A protein surface built from β-strands and a neighbouring helix poses a mixed chemical problem. Its backbone groups and charged side chains need partners to replace the water they lose on binding, while its greasy patches need nonpolar shapes that fit. The target here was such a surface, on a GPW/gp25 family protein from Enterobacteriaceae, and the binder was a 126-residue nanobody. All structures and binding effects below were computed, and none was measured.

Target sequence: MNGTNIRTGRRLAGVSHLRQSVEDILTTPVGTRVLRRDYGSQLPALVDNPQDEQTRMNILRETAGALARHEPRLLLIKVTVRYDGPGAFTLILEGKEKRTGQSLIQEVTVYGRNRQY

Starting nanobody: QVQLVESGGGPVEAGGSLRLSCAASGRTSSIYAMAWFRQAPGKEREFLSVLLWRSGHTSIADSVKGRFTMSRDPAKITVYLQMNGLKPEDTAVYYCAADVRRGLIPFEPTDAYDDWGQGTQVTVSS

The two are predicted to dock like this:
Amino acid sequence: MNGTNIRTGRRLAGVSHLRQSVEDILTTPVGTRVLRRDYGSQLPALVDNPQDEQTRMNILRETAGALARHEPRLLLIKVTVRYDGPGAFTLILEGKEKRTGQSLIQEVTVYGRNRQY
Amino acid sequence: QVQLVESGGGPVEAGGSLRLSCAASGRTSSIYAMAWFRQAPGKEREFLSVLLWRSGHTSIADSVKGRFTMSRDPAKITVYLQMNGLKPEDTAVYYCAADVRRGLIPFEPTDAYDDWGQGTQVTVSS
Repeated sequence: MNGTNIRTGRRLAGVSHLRQSVEDILTTPVGTRVLRRDYGSQLPALVDNPQDEQTRMNILRETAGALARHEPRLLLIKVTVRYDGPGAFTLILEGKEKRTGQSLIQEVTVYGRNRQY
Repeated sequence: QVQLVESGGGPVEAGGSLRLSCAASGRTSSIYAMAWFRQAPGKEREFLSVLLWRSGHTSIADSVKGRFTMSRDPAKITVYLQMNGLKPEDTAVYYCAADVRRGLIPFEPTDAYDDWGQGTQVTVSS
């Protein structure tokens, strides 16, 4: 053990902020932020679509677009969509933090817009 | 806390195969991800593979991609590392690790993981 745990804790806090931002962007329906009307994604609206390959492609496209618009720290490399049942889908995001080059992975579950109320 | 026990190591000839197992017990419902690392004598621990527990999704380090694969048995709360085409350079202590934190985490650094097994020795002879 050594006295560098403060540095490790700051790094984990910075990654936690990035994780929260990614989750917020993908799960926040566009138009729900008064000061940031373009903030969020169309993903909650896609939850009620049929769970088929066309919707999967729309989910992939919107995921990449929303993160490119709102989270500049992330280089997104791969998105996987999982359908685990009705009413939600799960995204597995692989990418890198642009500043550090660190490889990142995150799961985000998206529910329909009306469930957030 | 999660307790991790690796098994399946041992001597193997170059070109051979081994399957390592890591059984988890304790607060296993809190596991977000499990990973394999290895440490050769005189070297730092090297990331090999991570598995996201809920989905079963895996990511494999480029250095072993195509030779190593990671999998799980959810009923036994166990992950596996299938190692094929083993080389003397693969000689190391192999460690299992678990992340109980949530979300997007750098998954290659050792400090991304909360709980560690004691390791199992793999020795590849030429």

Numbering is sequential along each chain and follows no antibody scheme. In the starting model, the binder's CDR3 loop paired backbone to backbone with target Ser103 and Ile105, while CDR2 lay against the strand residues Arg82, Ile92, Glu94 and Glu107. A script chose the mutations, all in the binder, and each mutant was compared with the template, the best design up to that point.

## Mutant 1: R54S and P106S

Binder Arg54, in CDR2, hydrogen-bonded to target Thr109, and Pro106, in CDR3, rested on target Val15, Gln102 and Leu104. Turning both into serine was predicted to impair binding, so the starting design remained the template. The mutant had no reliable pose to inspect. Serine offers less packing surface and more flexibility than proline, which may have mattered, though either mutation could have been responsible.

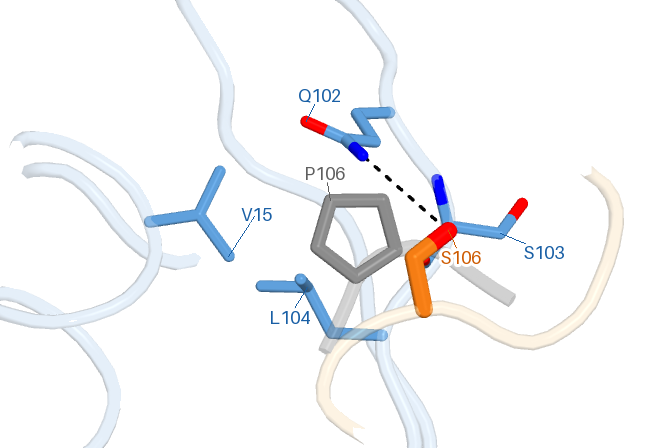
P106S is shown with the old side chain in gray, the new one in orange, and target Val15, Gln102, Ser103 and Leu104 in blue. Here and below, any dashes link polar atoms that lie close in one sampled model; the text follows the consensus of the predictions, so the two can differ.

## Mutant 2: F107L

Binder Phe107, in CDR3, made a backbone hydrogen bond with target Ser103 and lay across Ser103, Leu104 and Ile105. Leucine here was predicted to improve binding, and the mutant became the template.

Leu107 kept the bond and the packing on target Ser103 and Ile105. Binder Leu104 gained contact with target Val15, binder Ile105 packed on target Ile105, and binder Glu108 bonded to the target's Ser103 backbone, although Ser55 lost its bond to target Arg82. The gain may have come from the loop settling differently.

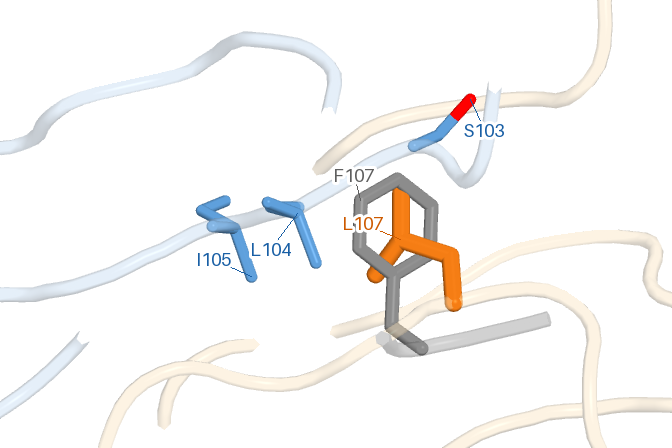
F107L is shown beside target Ser103, Leu104 and Ile105.

## Mutant 3: I105F and P106S

Binder Ile105 paired its backbone with target Ile105 and packed on it, while Pro106 touched target Val15 and Gln102. Together, these CDR3 mutations were predicted to impair binding severely and were dropped. The mutant could not be placed with confidence. It shared P106S with mutant 1, which cast suspicion on the serine and left phenylalanine an open question.

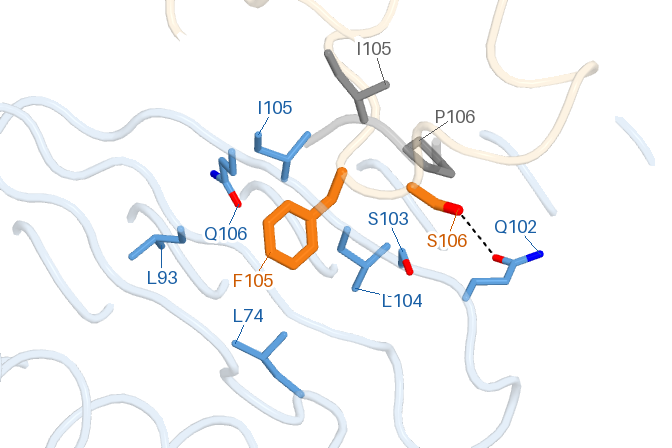
I105F and P106S are shown with target residues including Gln102, Ser103, Leu104, Ile105 and Gln106.

## Mutant 4: R54S and P106S with Leu107

The first pair returned on the current template, where Arg54 formed a salt bridge with target Glu107 as well as its bond to Thr109, and Pro106 lay on target Val15 and Gln102. Binding was predicted to be greatly impaired, and the template stood. Again no dependable pose emerged, so Leu107 apparently could not compensate for the two serines.

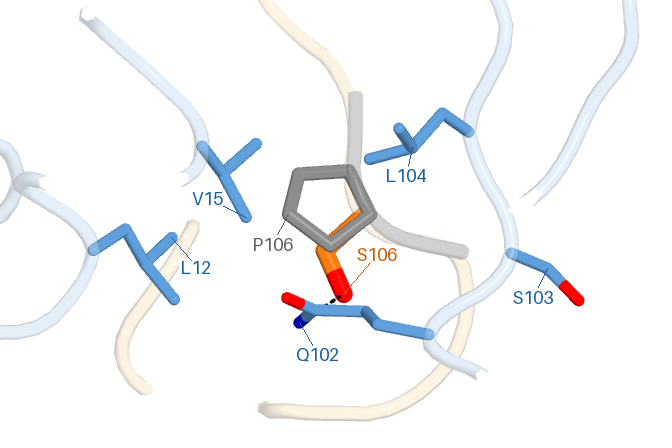
P106S is shown near target Leu12, Val15, Gln102, Ser103 and Leu104.

## Mutant 5: I105M and D111Q

Binder Ile105 sat against target Ile105, and Asp111, further along CDR3, touched target Thr8 and formed a salt bridge with Arg11. This pair was predicted to impair binding sharply and was not kept. The pose was too uncertain to read. Glutamine lacks the charge for a salt bridge and methionine is floppier than isoleucine, but their effects could not be separated.

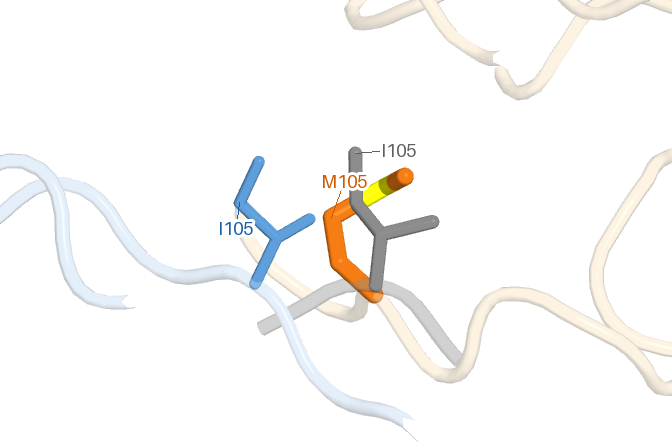
I105M is shown next to target Ile105.

## Mutant 6: P106N and P109E

Two CDR3 prolines changed: Pro106, which packed on target Val15 and Gln102, and Pro109, which packed on target Arg11 and Gln102. The mutant was predicted to impair binding heavily, leaving the template as it was. No trustworthy complex resulted. Proline restricts the backbone, so losing two may have loosened the loop as well as removing nonpolar surface.

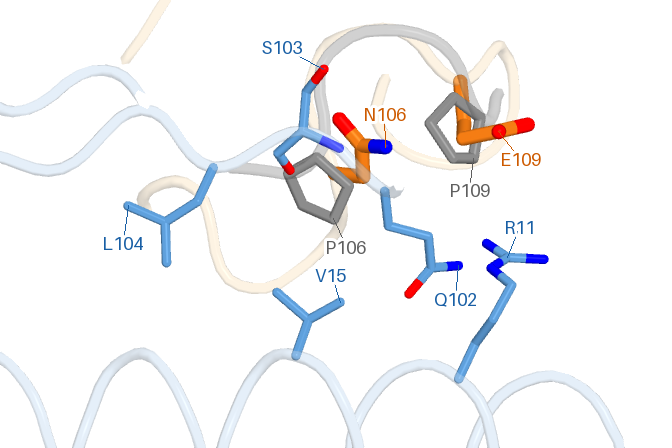
P106N and P109E are shown with target Arg11, Val15, Gln102, Ser103 and Leu104.

## Mutant 7: L104A and D111E

Binder Leu104 spanned the target's helix (Val15, Leu18, Arg19) and strand (Leu104, Ile105, Gln106), while Asp111 met target Thr8 and Arg11. The mutations were predicted to impair binding and were discarded. Ala104 only grazed target Arg19 and Ile105, and Glu111 kept the Thr8 contact without the salt bridge. Alanine was probably too short to fill the space between helix and strand, though the lost charge pair may also have counted.

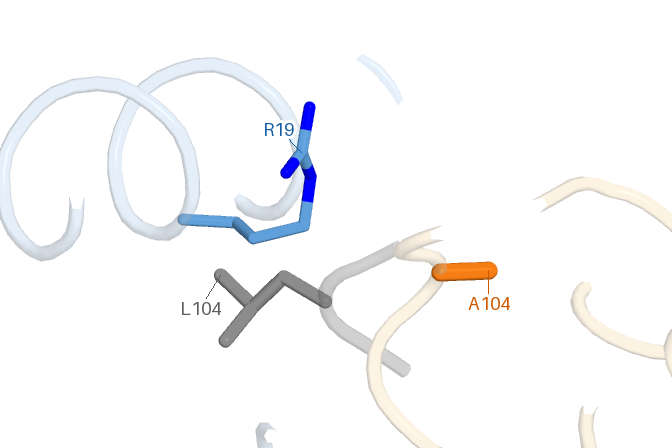
L104A is shown near target Arg19, with the old binder laid onto the new pose.

## Mutant 8: S59K and L107Y

Binder Ser59, in CDR2, hydrogen-bonded to target Glu94, and Leu107 bonded to target Ser103 and packed on Ser103 and Ile105. These mutations were predicted to improve binding, and both entered the template.

Lys59 lay along target Glu94 and formed a salt bridge with it. Tyr107 covered target Ser103, Leu104 and Ile105, although its backbone bond was absent from this model, as were binder Glu108's bonds to Ser103 and Leu52's contact with target Glu107. The charge pair was a plausible source of the gain, but tyrosine may have shared the credit.

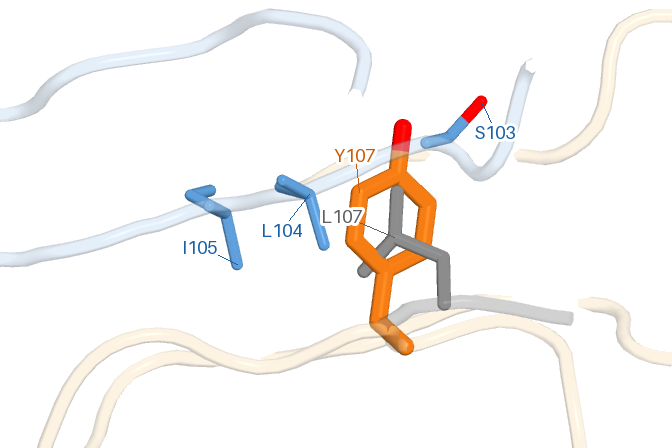
L107Y is shown against target Ser103, Leu104 and Ile105.

## Mutant 9: K59H and G103T

Binder Lys59 held its salt bridge with target Glu94, while Gly103, in CDR3, brushed target Arg19, Ile105 and Gln106. The prediction was for impaired binding, so neither mutation stayed. His59 hardly reached Glu94, and Thr103 found no stable partner, though binder Ile105 gained contact with target Val15. Histidine, shorter and mostly neutral, was probably a poor substitute for lysine, and threonine may also have constrained the loop.

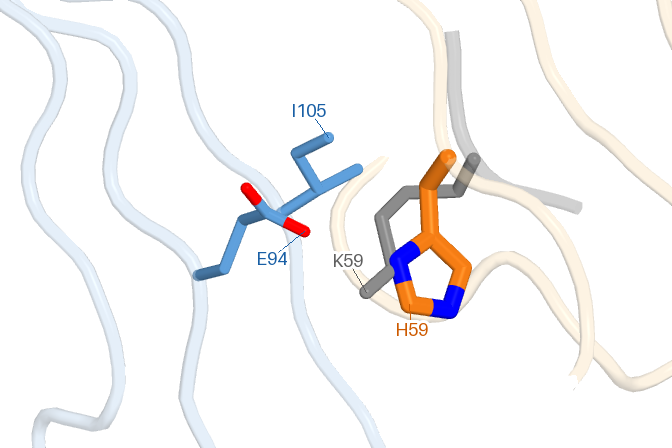
K59H is shown with target Glu94 and Ile105.

## Mutant 10: Y107A and A112S

Binder Tyr107 covered target Ser103, Leu104 and Ile105, whereas Ala112, also in CDR3, had no consistent contact. The pair was predicted to impair binding strongly and was set aside. Ala107 merely skimmed target Ser103 and Ile105, and Ser112 stayed unengaged. Binder Asp111 picked up target Leu12, but Lys59 stopped packing on Glu94. Since phenylalanine, leucine and tyrosine had all covered the strand, lost bulk at 107 was the likelier cause.

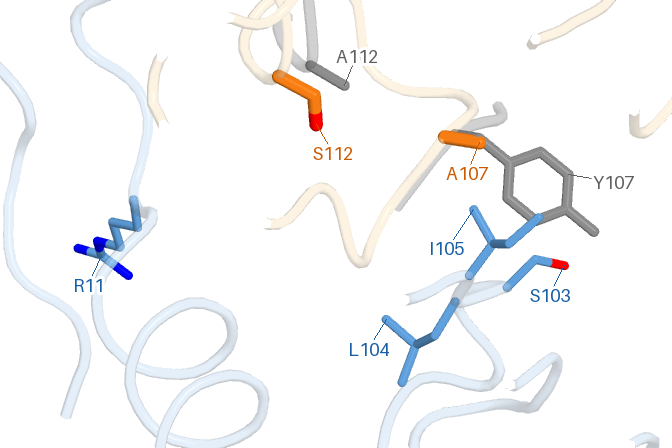
Y107A and A112S are shown with target Arg11, Ser103, Leu104 and Ile105.

## Mutant 11: S55N and D111F

Binder Ser55, in CDR2, hydrogen-bonded to target Glu107, and Asp111 paired with target Arg11. Replacing them was predicted to impair binding substantially, and the template was retained. Asn55 kept the bond and touched target Arg82, while Phe111 traded the salt bridge for packing on target Thr8, Arg11 and Leu12. Binder Arg54 and Ile105 also gained contacts. That trade may have been unfavorable, but the contacts did not explain so large a drop.

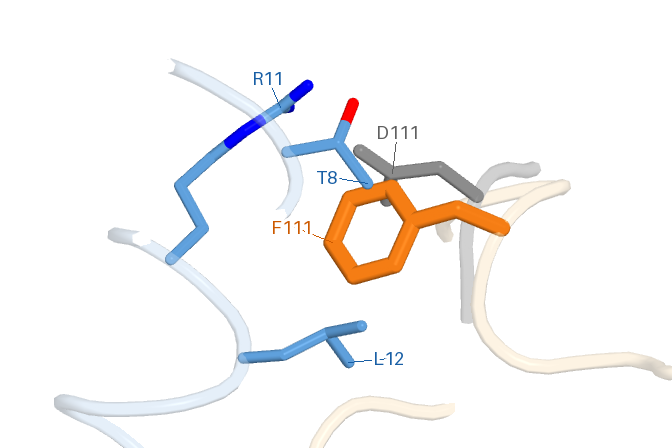
D111F is shown beside target Thr8, Arg11 and Leu12.

## Mutant 12: R54N and P106T

Binder Arg54 hydrogen-bonded to target Thr109, and Pro106 packed on target Gln102 and Leu104. Predicted binding was essentially unchanged, and the template stayed. Asn54 bonded to and packed on target Glu107, while Thr106 preserved both of proline's contacts. Neither original residue was therefore indispensable here. Threonine's branched, methyl-bearing side chain may have mimicked proline better than serine or asparagine could, although those were tried in other backgrounds.

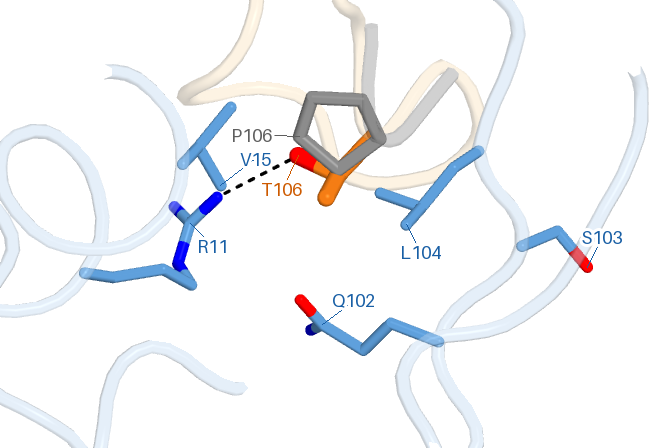
P106T is shown among target Arg11, Val15, Gln102, Ser103 and Leu104.

## Mutant 13: L104N and I105K

Binder Leu104 nestled against target Leu18, Arg19 and residues 104 to 106, and binder Ile105 paired with target Ile105. This combination was predicted to impair binding drastically and went no further. Its position on the target was unresolved. Burying an amide and a charge against largely nonpolar surface would probably have cost more in lost hydration than it returned.

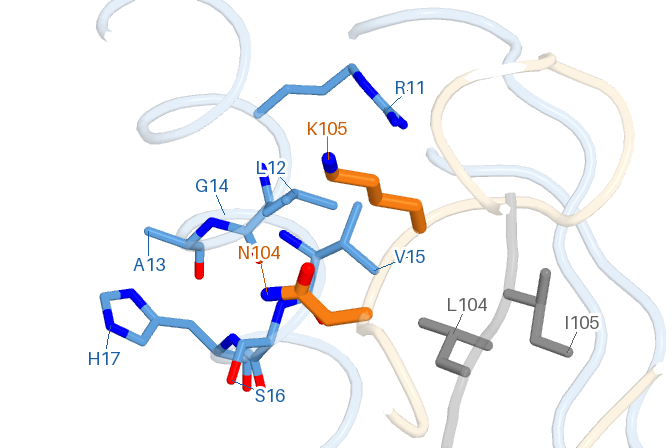
L104N and I105K are shown near target residues Arg11 to His17, with the mutant laid onto the earlier design's pose.

## Mutant 14: L52V and R101K

Binder Leu52, in CDR2, packed on target Ile105, and Arg101, in CDR3, had no lasting contact. These two substitutions were predicted to impair binding severely and were rejected. Val52 touched target Ile105 and Glu107, Lys101 remained free, and Ser55 gained target Ile92. However, binder Pro106 lost target Leu104 and Asp111 lost its salt bridge. CDR3 may have shifted, but the contacts at the mutated positions offered no explanation.

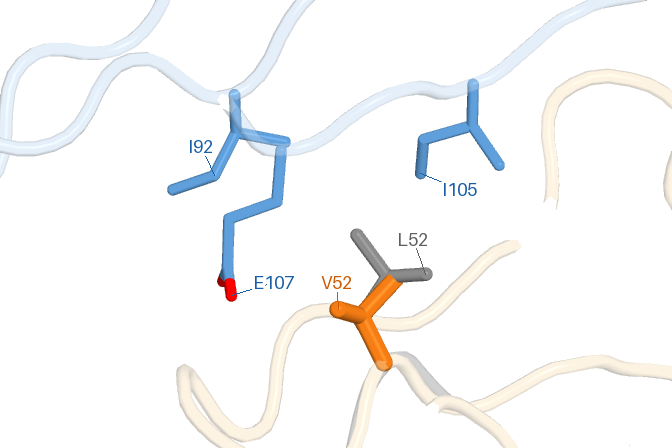
L52V is shown with target Ile92, Ile105 and Glu107.

## Mutant 15: R101Q

Binder Arg101, still without a regular partner on the target, was changed alone to glutamine. This was predicted to leave binding about the same, and the template did not change. Gln101 made only glancing contact with target Leu12. A positive charge seemed unnecessary here, which indirectly pointed to L52V as the problem in mutant 14.

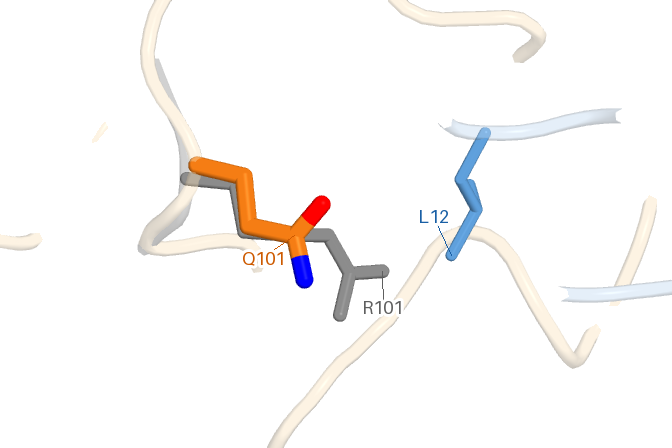
R101Q is shown near target Leu12.

## Mutant 16: D99L and I105F

Binder Asp99, in CDR3, made no steady contact, while Ile105 bonded to and packed on target Ile105. The mutations were predicted to improve binding, giving a new template. Phe105 kept both interactions, and Leu99 did not engage the target, so the contacts did not reveal the source of the gain. The ring may have fitted better, or leucine may have stabilized the loop. Phenylalanine's acceptance here added to the suspicion of P106S in mutant 3.

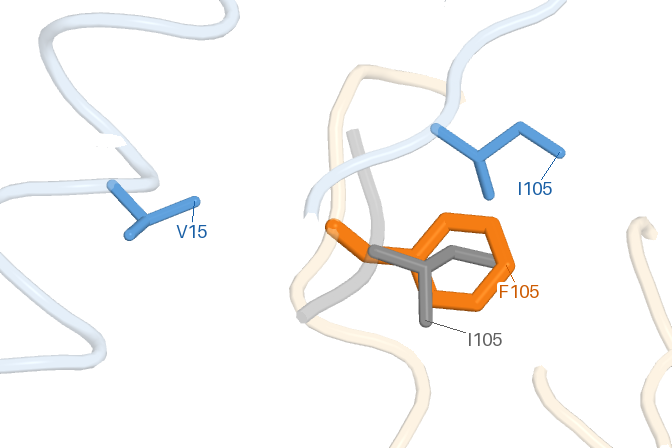
I105F is shown with target Val15 and Ile105.

## Mutant 17: F105W and D111Y

Binder Phe105 bonded to and packed on target Ile105, while Asp111 no longer had a stable contact. Introducing tryptophan and tyrosine was predicted to impair binding greatly, and neither was adopted.

Trp105 kept the backbone bond but packed on target Leu12 instead of Ile105. Tyr111 lay on target Thr8, Arg11 and Leu12 and hydrogen-bonded to Gln102. Binder Leu52 gained target Glu107 and Arg101 moved away from the like-charged target Arg19, but Tyr107 lost the backbone bond to target Ser103 that it had in the template. The added bulk may have pulled the loop off the strand.

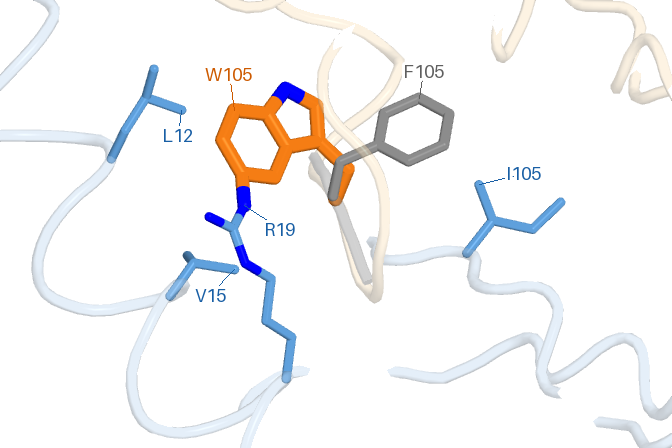
F105W is shown with target Leu12, Val15, Arg19 and Ile105.

## The resulting design

Mutant 16 was the best overall, differing from the start by S59K, D99L, I105F and F107Y. It was predicted to bind far better than the starting nanobody, with moderate confidence in the modelled interface.

Final nanobody: QVQLVESGGGPVEAGGSLRLSCAASGRTSSIYAMAWFRQAPGKEREFLSVLLWRSGHTKIADSVKGRFTMSRDPAKITVYLQMNGLKPEDTAVYYCAALVRRGLFPYEPTDAYDDWGQGTQVTVSS

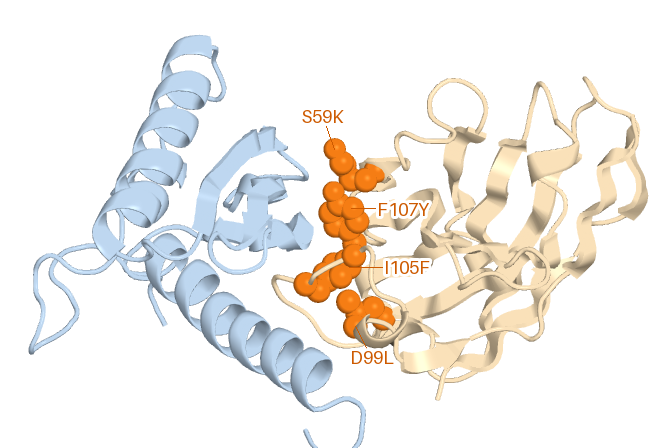
The whole final complex is shown with the target in pale blue, the binder in pale orange, and the side chains that differ from the start as orange spheres.

## What this target wants

The predictions favored a largely nonpolar CDR3 segment, binder residues 104 to 107, paired with the backbone of target Ser103 and Ile105. They favored leucine at 104 to span helix and strand, phenylalanine or isoleucine at 105, and proline at 106, with threonine tolerated. Position 107 suited a substantial side chain such as tyrosine or leucine.

Around that core, the models favored lysine at binder 59 opposite target Glu94, and leucine at 52 on target Ile105. Binder Tyr32 and Ser55 bonded to target Glu107, His57 to Glu94 and Arg102 to Glu23, although these contacts were not tested individually. Binder positions 54 and 101 appeared more forgiving.

The predictions disfavored alanine at binder 104 or 107, polar or charged residues at 104 and 105, methionine or tryptophan at 105, and serine or asparagine at 106. Every mutant that replaced Asp111 also fared worse, even when an aromatic ring added contacts. All of these came as paired mutations, so they are cautions about combinations more than verdicts on single residues.